The target is ribosome-binding factor A from Methylobacterium.

Target sequence: MVDTEITPALKDAIETVIRQELGRFGIAQVEAIGTEDHDGDPVIRVLVHYSHADAEPDPKVASETITKLNDRLFELKEPRFAYISHDVPEVVRRRRGRP

Starting nanobody, numbered sequentially along the chain: QVQLQESGGGLVQAGGSLRLTCALSERSISDFNAGWFRQPPGKEREFVASLYALNGFTHYTDSVKGRFTISRDNAENTLYLQMNSLKTEDTAVYYCAATGPYNGRFRKYAKYWGQGTQVTVSS

Predicted complex (target, then binder):
């Protein structure tokens, strides 16, 4: 039986780490879902929705956040690895509006 | 250095049961995510079941759900696979495998392997 549940306590712990590490970039929402990766291993997909189109953290900050999140999951005895996806709002470009 | 030794394979009629045992040495089973793979005749090795060290969660491939049970005994340092309601399709060499408790991607990082034990299910 695949355990895909994310408990409220686990969601809160994930969101706490995400806001501590990435909050300065302007976060609109954090989602966390249990799923499987390509190998069939149970994993957690964390989706970070940013408020602004130019907010995305640089690769070093993103990498350090993955490390800190997974260290916290280990402390909580959560064995699933967490992947982080970064979702920035689309910049709407109009022909007249973008010289 | 952990070493894994399977036992309990054999010939059984369809509908029967077998219990596979994987004995670990040199290290405690509680330090490992562990599980079972099998290789049917002429096919690639496939995942059967896993048990995660940190929280004891189990995962099964769909074809064995409700029929197979993975468990462990930390005092005996063993991993078990109880196989009930066996089918001819379950005929395979069964392998015990393990990886460390970090990064619960057992199927991706299974690193330590036993030699395999043959299970043959006849009709």
């Amino acid at each position: 039986m695949v355990d895909t549940e994310i408990t409220p306590a686990l969601k809160d712990a994930i969101e706490t780490v995400i806001r501590q590490e990435l909050g300065r970039f302007g976060i609109a929402q954090v989602e966390a879902i249990g799923t499987e990766d390509h190998d069939g291993d149970p994993v957690i997909r964390v989706l970070v929705h940013y408020s602004h189109a130019d907010a995305e953290p640089d690769p070093k900050v993103a990498s350090e956040t993955i490390t800190k999140l997974n260290d916290r999951l280990f402390e909580l005895k959560e064995p699933r690895f967490a992947y982080i996806s970064h979702d920035v709002p689309e910049v709407v470009r109009r022909r007249r509006g973008r010289p | 250095q952990v070493q894994l030794q399977e036992s309990g394979g054999g010939l059984v009629q369809a509908g029967g049961s077998l219990r596979l045992t994987c004995a670990l040495s040199e290290r405690s089973i509680s330090d490992f995510n562990a599980g079972w793979f099998r290789q049917p005749p002429g096919k690639e090795r496939e995942f059967v079941a896993s048990l995660y060290a940190l929280n004891g969660f189990t995962h099964y491939t769909d074809s064995v759900k409700g029929r197979f049970t993975i468990s462990r005994d930390n005092a005996e340092n063993t991993l078990y696979l109880q196989m009930n309601s066996l089918k001819t399709e379950d005929t395979a060499v069964y392998y015990c495998a393990a990886t460390g408790p970090y990064n619960g991607r057992f199927r991706k990082y299974a690193k330590y392997w036993g030699q395999g034990t043959q299970v043959t299910v006849s009709s």

All structures and binding effects here are computed rather than measured, and they may be mistaken.

Trial 1 makes the mutation L54->F in CDR2, and the variant underperforms the starting design in silico by a wide margin. The binder's L54 rests against the target's F74, K77 and P79, but with phenylalanine there the complex cannot be modelled reliably. Both side chains are hydrophobic, so the likely problem is shape: a flat, rigid ring may not fit where the smaller, branched leucine does.

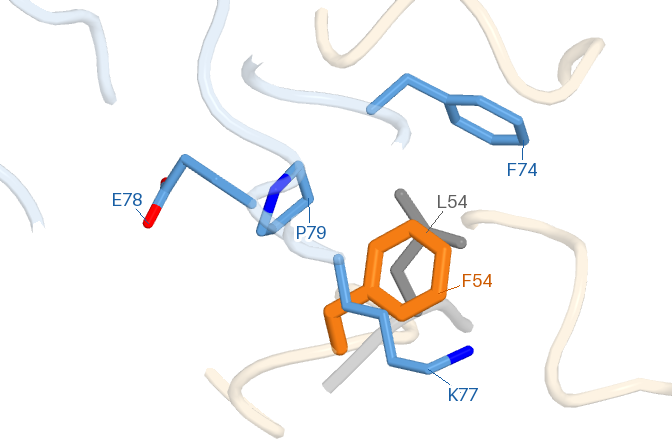
L54->F beside the target's F74, K77 and P79, with the old side chain in gray, the new one in orange and target residues in blue. Each close-up shows one of several predicted models, with close polar atoms joined by dashes; a bond that most other predictions lack is treated as absent in the text.

Trial 2 combines N55->Y and F57->R, both in CDR2, and heavily underperforms in silico. In the starting design, N55 touches the target's P79 and F57 lies against the target's D3. An arginine might be expected to pair with that aspartate, yet no dependable binding mode emerges. Added bulk at 55 or the loss of a hydrophobic group at 57 could each be responsible.

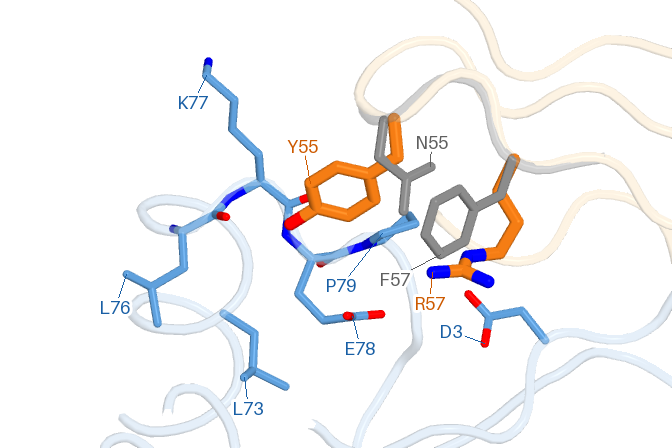
N55->Y and F57->R, overlaid on the earlier pose, near the target's D3, K77 and P79.

With L54->W and F57->Y, trial 3 also underperforms by far in silico. The variant's placement is too uncertain to tell what becomes of the packing on the target's F74, K77, P79 and D3. Tyrosine adds only a hydroxyl at 57, whereas tryptophan is larger than the phenylalanine already tried at 54. That makes 54 the likelier cause, though the two mutations are not separated.

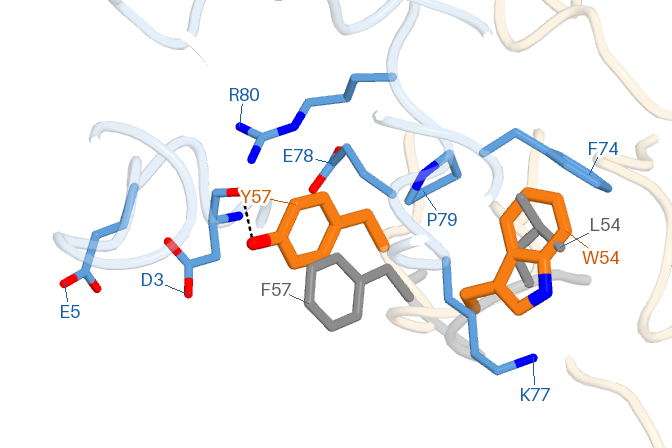
L54->W and F57->Y with the target's D3, F74, K77 and P79.

Trial 4 turns to CDR3 with G104->M, which underperforms in silico. The binder's G104 forms a main-chain hydrogen bond with the backbone of the target's P79, and the methionine variant has no convincing docked arrangement. Glycine allows close approach and unusual backbone angles, so a long side chain may disturb the local shape that this bond needs.

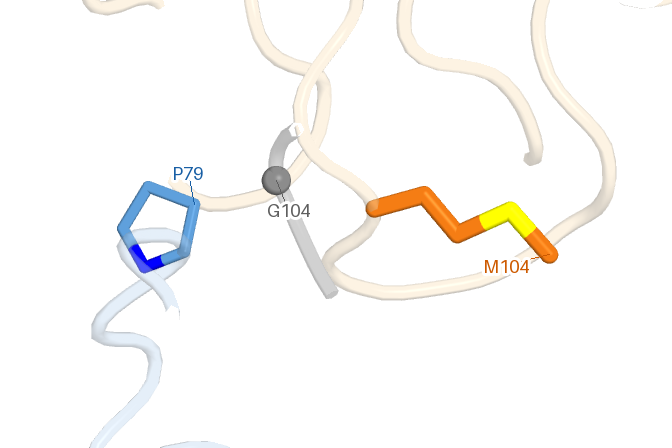
G104->M, overlaid on the earlier pose, beside the target's P79.

In trial 5, the CDR3 mutation R105->Q underperforms severely in silico. The binder's R105 lies across the target's D41, V43 and F81 and hydrogen bonds to the target's Y83. Glutamine can also form hydrogen bonds, but it is shorter and uncharged, and the model cannot settle on a complex. Arginine's reach, its broad packing surface and its charge beside an acidic stretch probably all matter.

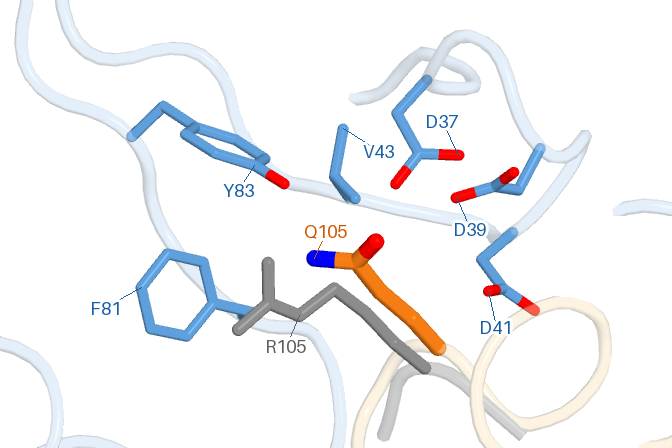
R105->Q, overlaid on the earlier pose, among the target's D41, V43, F81 and Y83.

Trial 6 tests Y102->D in CDR3 and underperforms by a large margin in silico. The binder's Y102 packs against F74 on a target helix, while the aspartate variant cannot be positioned with any certainty. Aspartate offers little nonpolar surface to a phenyl ring, and its negative charge may be unwelcome near the target's D71.

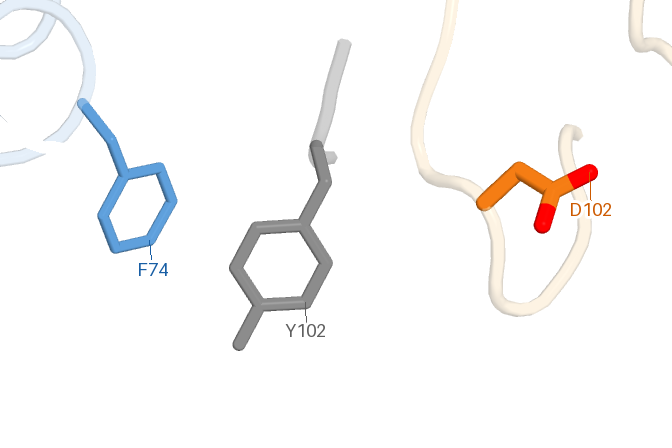
Y102->D, overlaid on the earlier pose, next to the target's F74.

Trial 7 changes the same position with Y102->K, outperforms the starting design in silico, and becomes the running best. Lysine keeps the contact with the target's F74, presumably through its long hydrocarbon stem, so an aromatic ring is not required here. Its positive charge may also suit the acidic surroundings, although no salt bridge appears. Elsewhere, the binder's N55 gains a hydrogen bond to the backbone of the target's K77, and F57 picks up the target's P42. The binder's R105 loses touch with the target's V43.

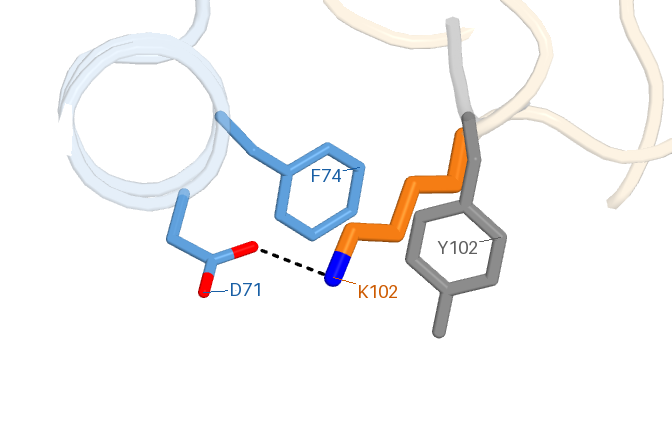
Y102->K with the target's D71 and F74.

Trial 8 adds F57->L in CDR2 and N103->L in CDR3. The pair outperforms the running best in silico, and both mutations are carried forward. Where F57 touched the target's D3 and P42, L57 meets P42, P79 and R80, a plausible home for a compact hydrophobic side chain. Position 103 has no lasting contact with the target before or after, but it could influence loop shape, so the gain cannot be assigned to L57 alone.

Other contacts shift too. The binder's R105 regains the target's V43, and its R107 now leans on the target's D39. The hydrogen bonds from binder N55 to the backbone of target K77, and from binder R107 to the backbone of target G40, both disappear.

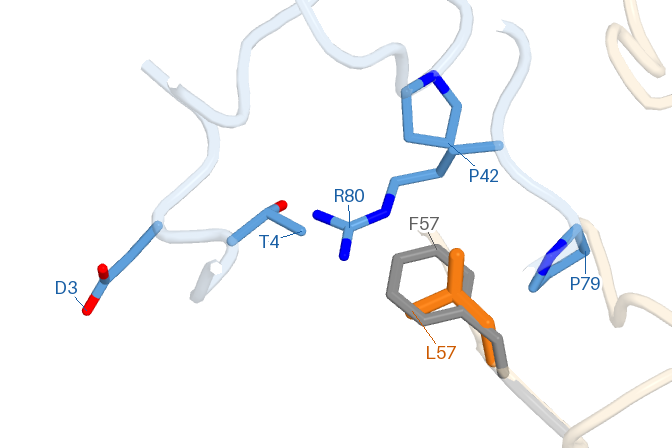
F57->L with the target's D3, P42, P79 and R80.

The single CDR3 mutation of trial 9, P101->K, outperforms the running best in silico and is kept. Proline makes no consistent contact with the target, and lysine only grazes the target's F74, which hardly explains the improvement. Removing proline's backbone constraint may help the loop settle, or the extra positive charge may complement an acidic site.

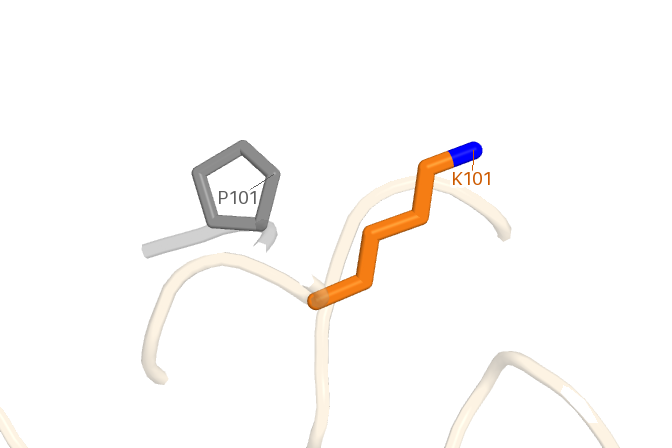
P101->K, with no target residue near enough to be drawn.

Trial 10 pairs T99->G with R107->K in CDR3, and the result strongly underperforms in silico. The binder's T99 has no persistent target contact. Its R107 hydrogen bonds to the backbone of the target's D39, packs against G40 and D41, and bonds to D41 through its own main chain. No trustworthy complex is predicted for the variant. Lysine preserves the charge, while glycine could loosen the base of the loop, but this trial cannot separate their effects.

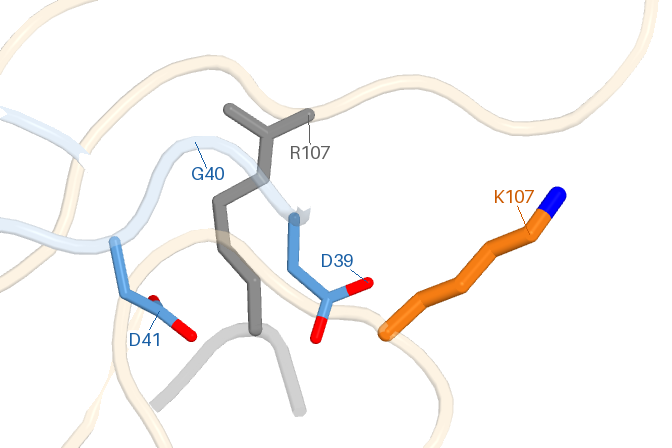
R107->K, overlaid on the earlier pose, beside the target's D39, G40 and D41.

Y52->L and L54->Y, the CDR2 mutations of trial 11, together underperform by a wide margin in silico. The binder's Y52 spans the target's P42 and P79, and aromatic rings stack well against proline. The variant gives up that ring while placing another at 54, against the target's F74, K77 and P79. Either change could account for its poorly defined binding mode.

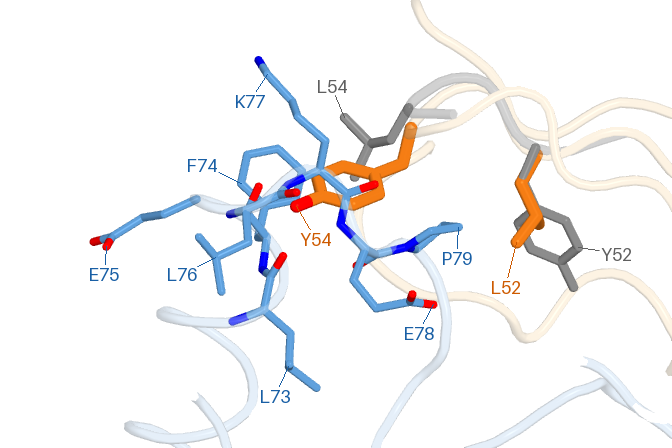
Y52->L and L54->Y, overlaid on the earlier pose, near the target's F74, K77 and P79.

Trial 12 brings together L54->W and R107->H and underperforms badly in silico, with no reliable placement on the target. Tryptophan may again crowd the target's F74, K77 and P79. Histidine is shorter than arginine and mostly neutral, so it may be a poor partner for the target's acidic D39 to D41 segment. Given the earlier results at 54, this says little about histidine itself.

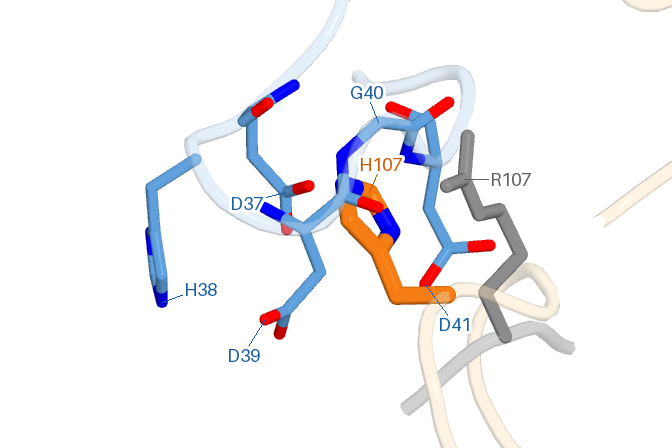
R107->H, overlaid on the earlier pose, along the target's D37 to D41.

In trial 13, F106->I with R107->L greatly underperforms the running best in silico. The binder's F106, R107 and K108 hydrogen bond to the target's D41 through their main chain, and the variant leaves this whole arrangement in doubt. Such bonds need no particular side chain, but they do depend on loop shape, which a beta-branched isoleucine might alter. Leucine also removes a positive charge and cannot donate a side-chain hydrogen bond to the target's D39 backbone.

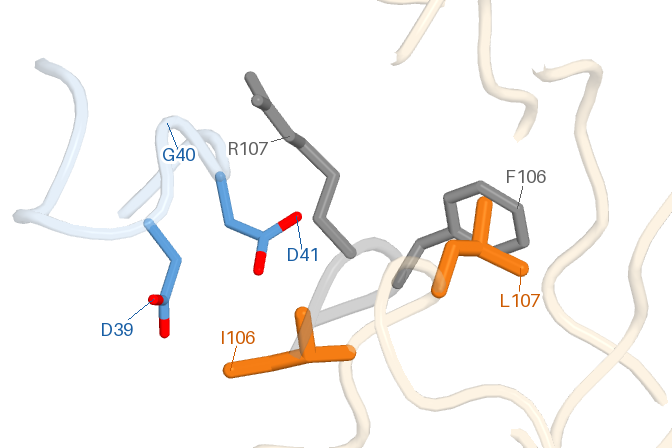
F106->I and R107->L, overlaid on the earlier pose, with the target's D39, G40 and D41.

Trial 14 makes just N55->T, and it underperforms sharply in silico. In the running best, N55 simply rests on the target's P79, a modest contact that does not explain why the predicted complex becomes so uncertain. Asparagine readily adopts turn conformations that threonine disfavors, so its main role may be to shape CDR2.

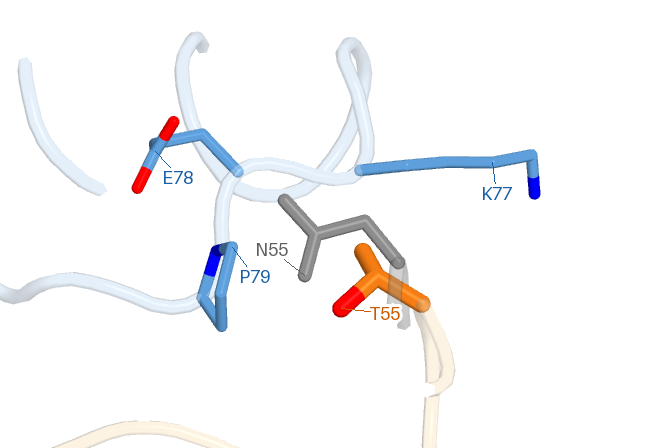
N55->T beside the target's K77, E78 and P79.

Three mutations make up trial 15, N55->I, K102->V and R107->K, and the combination underperforms by far in silico. The original residues contact the target's P79, F74 and D39 to D41, respectively, and no credible pose remains to compare with them. Isoleucine is beta-branched like the threonine tried at 55, and valine lacks the length and charge of lysine at 102. Either might be enough, so the effect of lysine at 107 remains open.

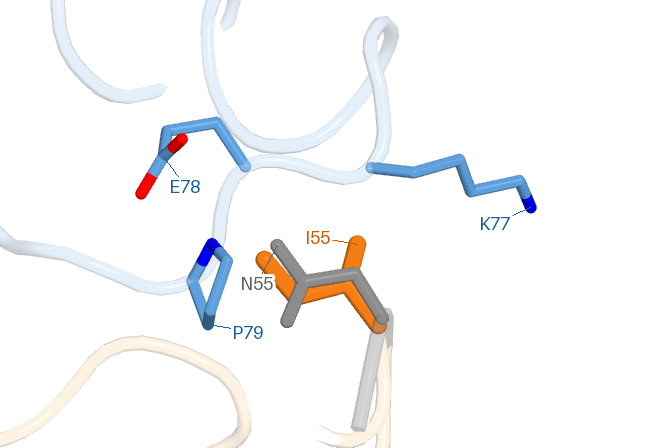
N55->I, overlaid on the earlier pose, near the target's K77, E78 and P79.

Trial 16 introduces H59->D at the edge of CDR2, which underperforms heavily in silico. The binder's H59 hydrogen bonds to the target's E36 and packs against E36 and P42. With aspartate, the model finds no firm way to dock the binder. The mutation replaces a hydrogen bond donor with a negative charge facing a glutamate, so repulsion is a reasonable explanation.

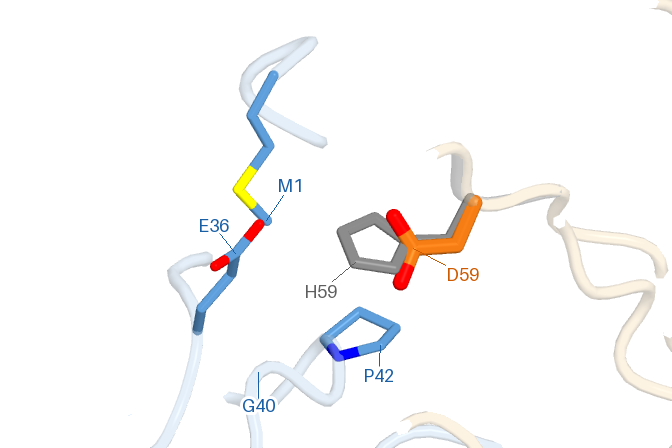
H59->D, overlaid on the earlier pose, with the target's E36, G40 and P42.

Trial 17 restores proline with K101->P and adds K102->R, and this variant underperforms the running best in silico. R102 keeps the packing on the target's F74 and forms a salt bridge with the target's D71, while P101, like the lysine, only brushes F74. The contacts look better although the outcome is worse. Since trial 9 favored lysine over proline at 101, the reversion is the likelier cost, and a new salt bridge is no guarantee of a better design.

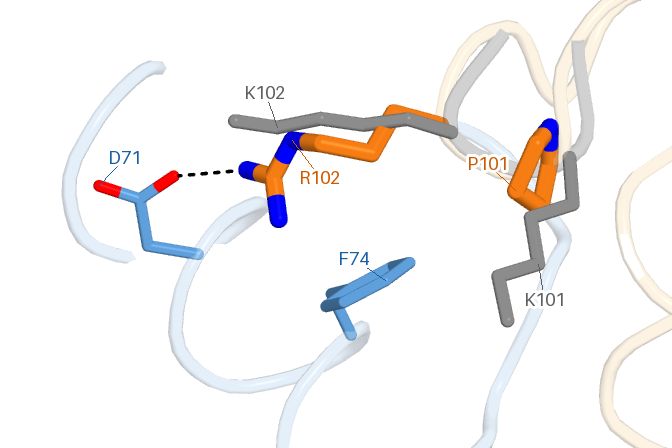
K101->P and K102->R with the target's D71 and F74.

Trial 18 combines G100->D, K102->R and R107->K in CDR3, outperforms the running best in silico, and is carried forward whole. Position 100 stays without a regular target contact. R102 packs on the target's F74, this time without the salt bridge to D71. K107 preserves the hydrogen bonds to the target's D39 backbone and D41, along with the packing on D41, but no longer touches G40.

No gained contact explains the improvement, and no single mutation can take the credit, though aspartate might make the loop less flexible than glycine does. Lysine is evidently acceptable at 107 in this setting, which suggests that the accompanying mutations drove the losses in trials 10 and 15.

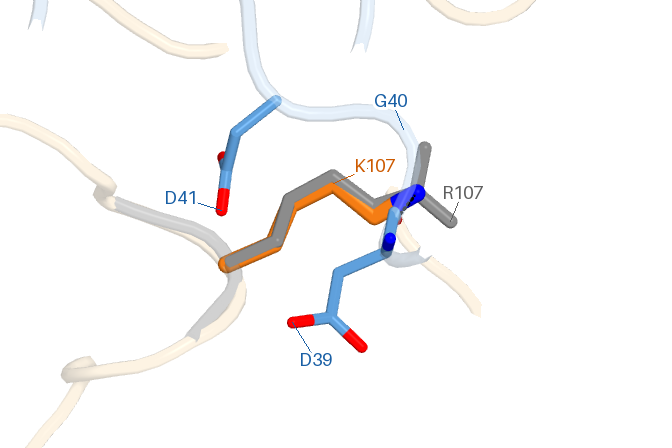
R107->K with the target's D39, G40 and D41.

The trial 18 design is the best overall. It far outperforms the starting nanobody in silico and has a confidently predicted interface. It differs from the start by F57->L, G100->D, P101->K, Y102->R, N103->L and R107->K.

Final sequence: QVQLQESGGGLVQAGGSLRLTCALSERSISDFNAGWFRQPPGKEREFVASLYALNGLTHYTDSVKGRFTISRDNAENTLYLQMNSLKTEDTAVYYCAATDKRLGRFKKYAKYWGQGTQVTVSS

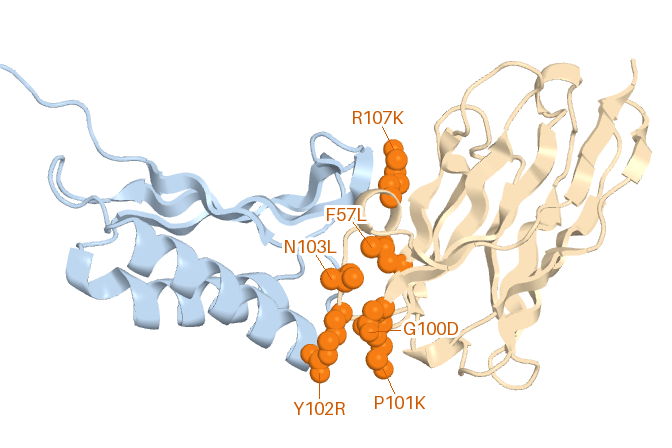
The whole final complex, with the target in pale blue, the binder in pale orange and side chains that differ from the start as orange spheres.

Against this target, the predictions favor a binder that covers the largely nonpolar patch of P42, F74 and P79 while hydrogen bonding to the acidic stretch from E36 to D41. In the binder's CDR2, that means leucine at 54, asparagine at 55 and histidine at 59, facing the target's E36. Tyrosine at 52 and leucine at 57 complete the cover over the target's prolines, though neither is tested alone.

In CDR3, the predictions favor lysine over proline at 101 and a long, positive side chain at 102, both against the target's F74. They also favor glycine at 104 and arginine at 105, which reaches the target's V43, F81 and Y83. The main chain of binder residues 106 to 108 should stay on the target's D41, with lysine or arginine at 107 bonding to the target's D39 backbone.

The modelled results argue against aromatic rings at binder position 54, branched or bulky replacements at 55, a long side chain at 104, a shorter neutral one at 105, and negative charge at 59 or 102. That warning about charge is local, since the best design carries aspartate at 100, out of steady contact with the target.